The starting design is a 114-residue nanobody directed at a halobacterial output domain-containing protein from Halobacteriales. All structures and outcomes here are computational predictions, untested by experiment.

Target: MDDYERVPVGDWSDVTEHLRELAEDGEVSESDEGIEITVGNATFLVTRDGRVSAEMPLHDFEDGEVEVLYFDHDRGAVRVENGDRSYEFRAPS

Starting design: QVQLVESGGGLVQAEGSLRLSCLVSGDTSGYFYIGWYRQAPGKQREFVARISVLGSIKYADSVRGRFTISKDNSKKTLYLQMGSLQPEDTAVYYCRLSSLRTYWGQGTQVTVSS

The predicted pose of the binder on its target:
């Protein structure tokens, strides 16, 4: 079942737990300001104040008013939604 | 209100070294990345190296092992130590700061003679 789990950015321990799970054996960098995971050539970064950035081989994504992240660990994905628009980061396998 | 000023470019022989600096001024709160790009004549601007706000470092494959990016927060300065320079590294090097908008410096010329 491809359900994602809704995680508010304000629930920071939940955000870090989910991102660490998404990263699996990848690299994780965490500080007072935020957390960043690197899986292969892909990077996903989120700050405590709701700024999100993804660096992918073929595109970049940035958003500064993110309130909620949606995780689907079966697909290795995290979704970022802002109004009617959404972005999905898929960790490379 | 962010200003980036590069320095340290010049003419150097192949296999030589240069250190570029980028002085950062203004309000950098909210940035994601700070780094270096370069543009050779007739080519598109290309990524060289960057440091994320959380401290992770990424390099272009063409410079990995030869270039080292670093920063000194007390001096508000980003550095690029360039070693084993080759003529193909000849370009204008730009400092870039990424936030919800992108800031570029004016660039500094690096010319590597054979």
């Amino acid at each position: 079942m491809d359900d994602y789990e809704r995680v508010p950015v304000g629930d920071w321990s939940d955000v870090t737990e989910h991102l660490r799970e998404l990263a699996e054996d990848g690299e994780v960098s965490e500080s007072d300001e935020g957390i960043e995971i690197t899986v292969g050539n892909a990077t996903f970064l989120v700050t405590r104040d709701g700024r999100v950035s993804a660096e992918m081989p073929l595109h970049d994504f940035e958003d500064g008013e993110v309130e909620v992240l949606y995780f689907d660990h079966d697909r290795g994905a995290v979704r970022v939604e802002n109004g009617d628009r959404s972005y999905e980061f898929r960790a490379p396998s | 209100q962010v200003q980036l000023v590069e320095s340290g470019g010049g003419l150097v022989q192949a296999e030589g070294s240069l250190r570029l600096s980028c002085l950062v001024s203004g309000d950098t709160s909210g940035y994601f990345y700070i780094g270096w790009y370069r543009q050779a004549p007739g080519k598109q601007r290309e990524f060289v190296a960057r440091i994320s706000v959380l401290g992770s470092i990424k390099y272009a494959d063409s410079v990995r092992g030869r270039f080292t990016i670093s920063k000194d927060n007390s001096k508000k300065t980003l550095y690029l130590q360039m070693g084993s320079l080759q003529p193909e590294d000849t370009a204008v090097y730009y400092c870039r700061l990424s936030s919800l908008r992108t800031y570029w410096g004016q660039g500094t010329q690096v010319t590597v003679s054979s």

Numbering is sequential along each chain and follows no antibody scheme. The nanobody rests on an acidic, mostly strand-built surface. In CDR1, Phe32 lies across the target's Leu45, Arg51, Val52, Ser53 and Glu62. CDR2 covers target residues Glu33 to Glu36 and also reaches Leu45 and Glu55, while CDR3 meets Glu62 to Gly64. Each variant is compared with the template, the best design so far.

Phe32Tyr adds a hydroxyl to the binder ring lying between the target's Leu45 and Glu62. Does predicted binding improve on the template?

Result: No, it declines. The model cannot place the variant reliably, perhaps because the hydroxyl lacks room or a partner.

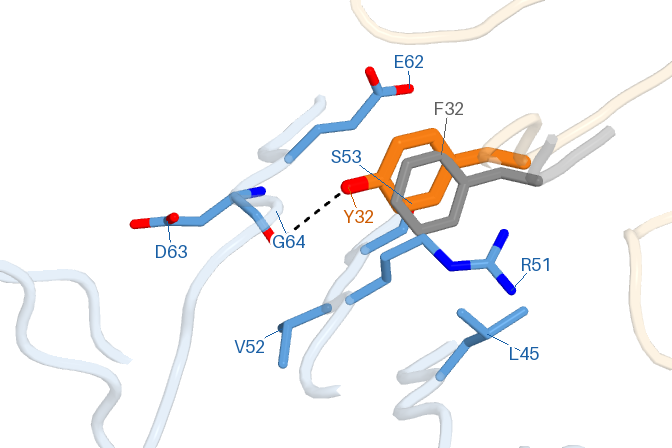
Phe32Tyr near target Leu45, Arg51 and Glu62, with the old side chain gray, the new one orange and target residues blue. In every panel, a dashed line is a polar contact in that particular model; the discussion ignores those that don't recur across predictions.

Gly30Gln replaces a CDR1 glycine that makes a backbone hydrogen bond to the target's Arg51. What does it do to predicted binding?

Result: It strengthens binding, and this variant becomes the template. Gln30 only grazes Arg51, so contacts do not explain the gain. Replacing glycine may steady the loop.

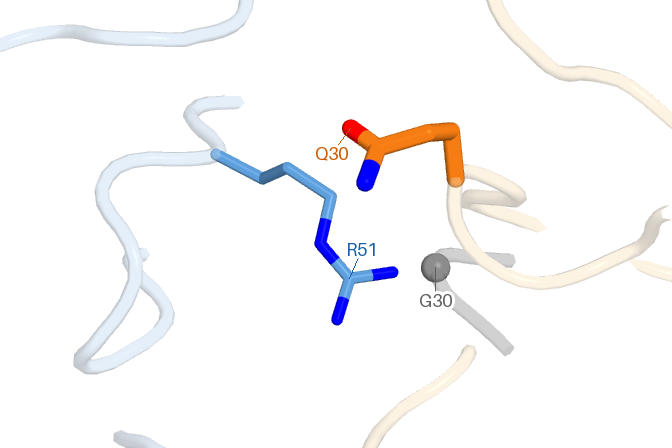
Gly30Gln beside target Arg51.

Ser98His enlarges a CDR3 residue that hydrogen-bonds to the target's Glu62. Does predicted binding go down?

Result: Yes, it goes down. His98 bonds to both Glu55 and Glu62, but the binder's Tyr33 loses target Ser53, and its Ser52 loses Glu36. The ring may shift the interface at a net cost.

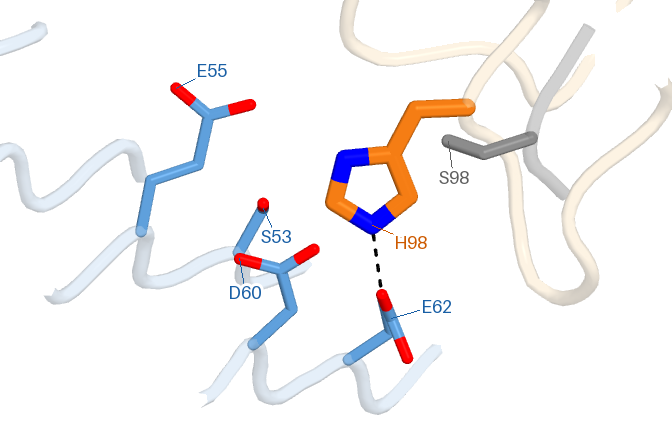
Ser98His with target Ser53, Glu55, Asp60 and Glu62.

Ser52Arg/Leu54Asn alters CDR2, where serine hydrogen-bonds to the target's Glu36 and leucine rests against Glu33 to Glu36. Which way does predicted binding move?

Result: Sharply downward, with no dependable binding pose. This variant alone cannot show which substitution is responsible.

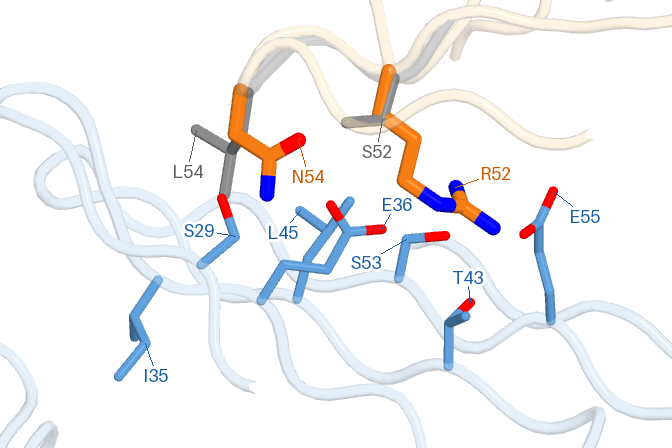
Ser52Arg/Leu54Asn laid onto the template's pose, near target Ile35, Glu36, Leu45 and Glu55.

Lys58Leu removes a CDR2 charge that, in the current template, forms a salt bridge with the target's Glu55. Does it hurt predicted binding?

Result: Yes, badly. Leu58 finds no lasting contact, and the binder's Arg50 also loses Glu55, although Arg96 picks it up. A hydrocarbon side chain seems a poor exchange for a positive charge beside this acid.

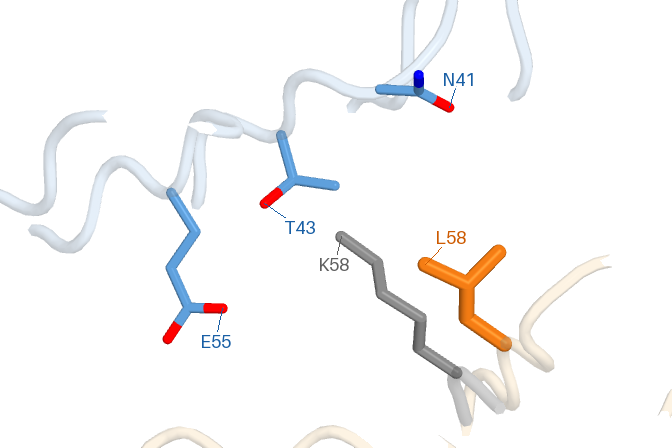
Lys58Leu near target Asn41, Thr43 and Glu55.

Ser52Arg now comes alone, replacing the serine bonded to the target's Glu36. How is its predicted outcome best described?

Result: Binding is about unchanged, and the template stays. Arg52 forms salt bridges with Glu36 and Glu55 and hydrogen bonds with Thr43 and Ser53. However, the binder's Phe32 and Tyr33 lose contacts with Ser53, which may cancel the benefit. The earlier double variant therefore probably suffered from Leu54Asn, alone or in combination.

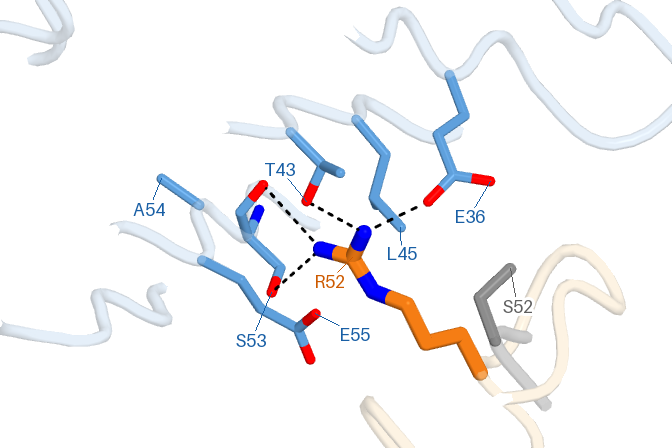
Ser52Arg among target Glu36, Thr43, Ser53 and Glu55.

Ser56Arg puts a long, positive side chain in place of another CDR2 serine bonded to the target's Glu36. Is predicted binding better than the template's?

Result: No, it declines steeply, and no credible pose emerges. Although the charge complements the surface, arginine may be too large for this close approach.

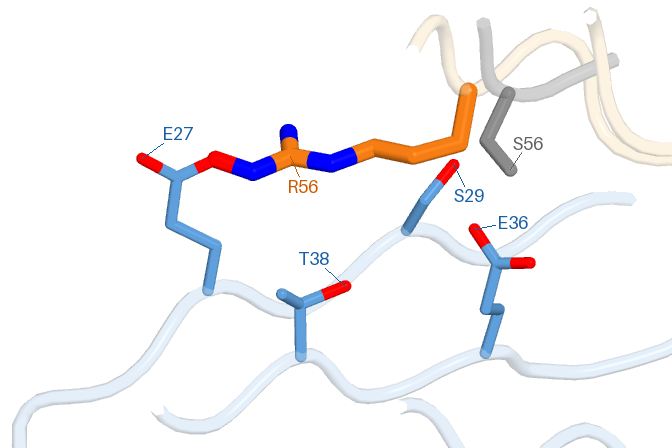
Ser56Arg near target Glu27, Ser29, Glu36 and Thr38.

Ser52His exchanges the binder hydroxyl bonded to the target's Glu36 for an imidazole ring. What happens to predicted binding?

Result: It weakens greatly, leaving the pose uncertain. Size alone is an unlikely cause, since arginine is tolerated. A rigid ring may be unable to bend into the available space.

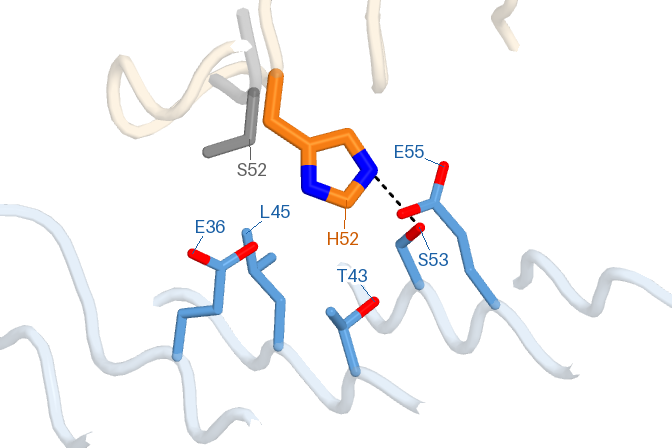
Ser52His near target Glu36, Thr43, Leu45 and Glu55.

Phe32Leu replaces the binder ring that, in this template, touches the target's Arg51, Val52, Ser53 and Glu62. Does predicted binding fall?

Result: Yes, it falls. Leu32 keeps Arg51 and Glu62 but loses Val52 and Ser53, suggesting that a broad, flat ring covers this strand better.

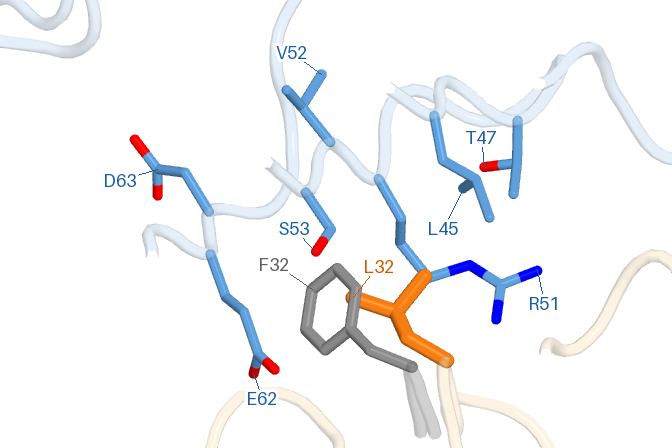
Phe32Leu with target Arg51, Val52, Ser53 and Glu62.

Arg50Asp reverses the charge of a CDR2 residue that forms salt bridges with the target's Glu36 and Glu55. In which direction does predicted binding go?

Result: Downward. Asp50 holds no stable contact, and the binder's Tyr33 and Ser52 lose their earlier hydrogen bonds. The likely cause is the loss of attraction, compounded by repulsion between acids.

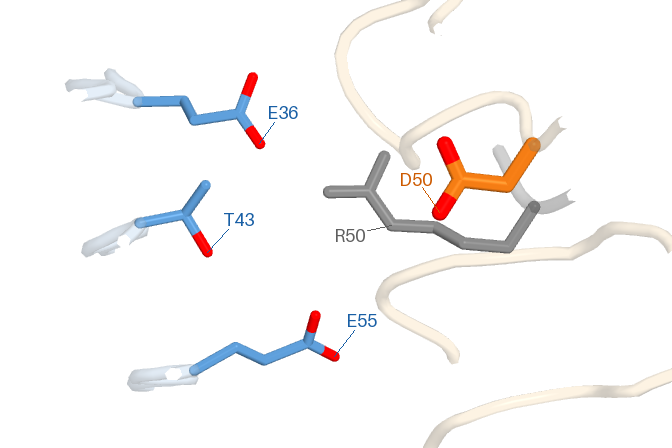
Arg50Asp near target Glu36, Thr43 and Glu55.

Tyr31Met/Arg101Gly changes CDR1 and CDR3 together. The tyrosine's backbone bonds to the target's Arg51, while the arginine has no persistent partner. Does the pair harm predicted binding?

Result: No, it helps, and both substitutions enter the template. Met31 keeps the backbone bond and Gly101 brushes Glu62. The binder's Leu100 gains packing and a backbone bond with Glu62, while Ser52 loses its bond to Glu36. CDR3 may settle closer, but neither substitution can be credited separately.

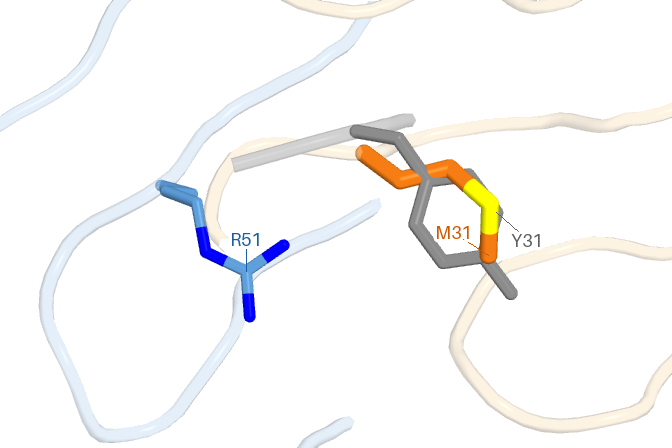
Tyr31Met, from the Tyr31Met/Arg101Gly variant, beside target Arg51.

Leu54Ser shortens the CDR2 side chain now packed against the target's Glu33 to Glu36 and Leu45. How would you characterise the predicted outcome?

Result: Binding is severely impaired. Ser54 hydrogen-bonds to the target's Ser29 and Glu36 but gives up packing on Glu33, Gly34 and Leu45. New polar bonds apparently cannot replace leucine's nonpolar bulk, which also fits the result with Leu54Asn in the double variant.

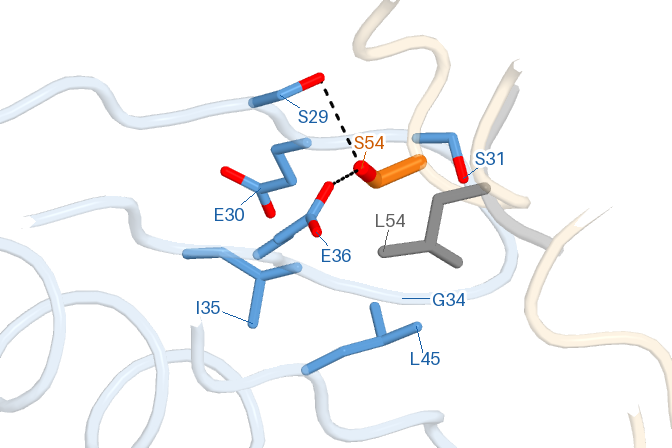
Leu54Ser among target Ser29, Ile35, Glu36 and Leu45.

Ser52Val makes a branched, nonpolar residue of the binder serine, which now only skims the target's Glu36 and Leu45. Does predicted binding improve?

Result: No, it drops sharply, and the model settles on no reliable pose. Serine's faint contacts do not explain this. Together with histidine, valine suggests that bulk close to the backbone fits poorly here, whereas slender arginine can reach past.

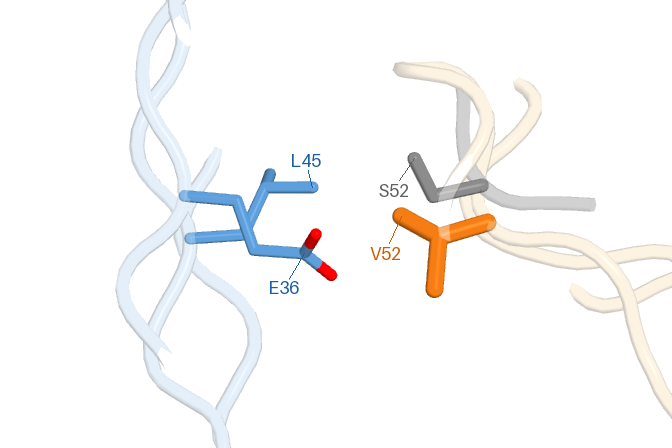
Ser52Val beside target Glu36 and Leu45.

Phe32Val shrinks the binder residue spanning the target's Leu45, Arg51, Val52, Ser53 and Glu62. What is the effect on predicted binding?

Result: It weakens. Val32 reaches only Leu45 and Arg51, and the binder's Leu100 stops packing against Glu62. Like leucine, valine probably covers too little of the patch.

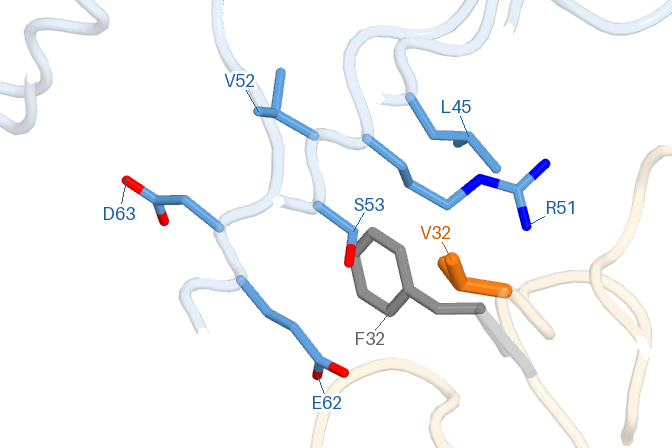
Phe32Val with target Leu45, Arg51, Val52, Ser53 and Glu62.

Ser99Thr adds a methyl group to a CDR3 residue in light contact with the target's Glu62. Does predicted binding decrease?

Result: No, it stays about level, and the template is retained. Thr99 is just as peripheral, which may explain the tolerance, although the binder's Leu100 loses its backbone bond to Glu62.

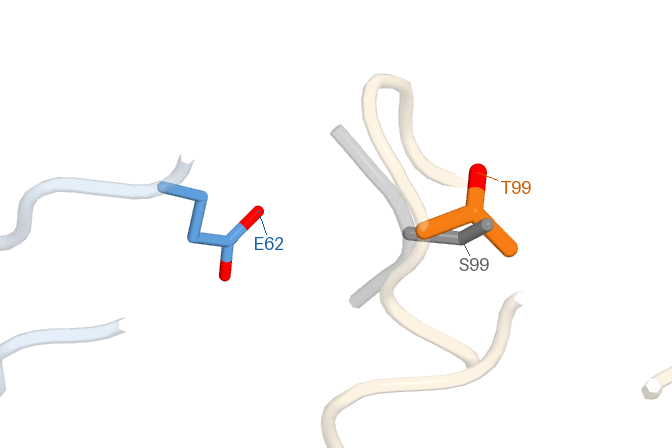
Ser99Thr beside target Glu62.

Gln30Ala trims the CDR1 side chain that now lies against the target's Arg51. Which way does predicted binding shift?

Result: Upward, and this variant becomes the template. Ala30 restores the backbone bond to Arg51. Elsewhere, the binder's Tyr33 packs against Glu36, and Arg96 forms salt bridges with Glu55 and Asp60. Alanine may restrain the loop more than glycine does, without glutamine's bulk.

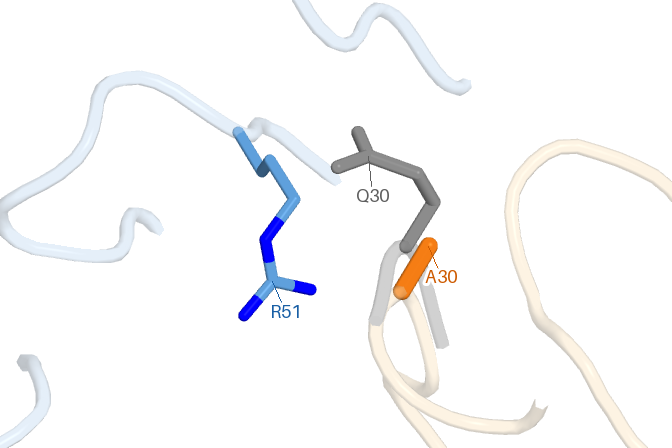
Gln30Ala beside target Arg51.

The best design overall carries Gly30Ala/Tyr31Met/Arg101Gly. It is predicted to bind far better than the starting design, with moderate confidence in the modelled interface.

Final design: QVQLVESGGGLVQAEGSLRLSCLVSGDTSAMFYIGWYRQAPGKQREFVARISVLGSIKYADSVRGRFTISKDNSKKTLYLQMGSLQPEDTAVYYCRLSSLGTYWGQGTQVTVSS

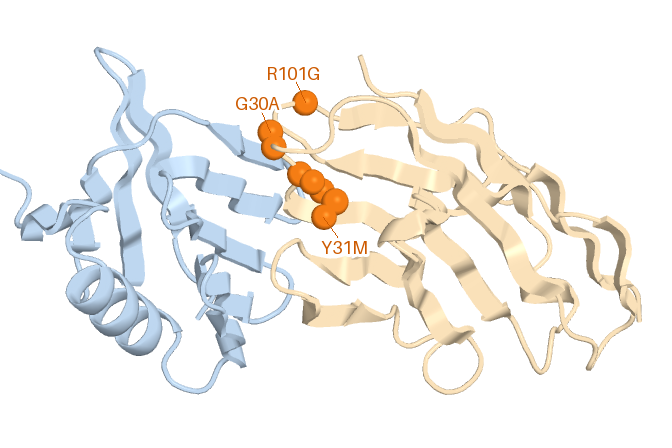
The final complex, with the target pale blue, the binder pale orange and the side chains that differ from the start as orange spheres.

Against this target, the predictions favor an interface carried by Phe32 and Leu54, supported by positive charges. Binder position 32 does best with phenylalanine across the target's Leu45, Arg51 to Ser53 and Glu62, ahead of tyrosine, leucine and valine. Position 54 favors nonpolar bulk against Glu33 to Glu36. Arg50 and Lys58 are worth keeping near Glu55, even though Lys58 makes no steady contact in the final model.

The predictions also favor small serines at binder positions 56 and 98, bonding to the target's Glu36 and Glu62, and serine or flexible arginine at 52. Ala30 and Met31 hold target Arg51 through their backbones, as Leu100 and Gly101 do Glu62, with Met31 and Gly101 supported only as a pair. The changes to avoid are an acid at 50, leucine at 58, a small polar residue at 54, histidine or valine at 52, arginine at 56 and histidine at 98. Extra polar contacts do not reliably improve predicted binding when they come at the expense of existing packing.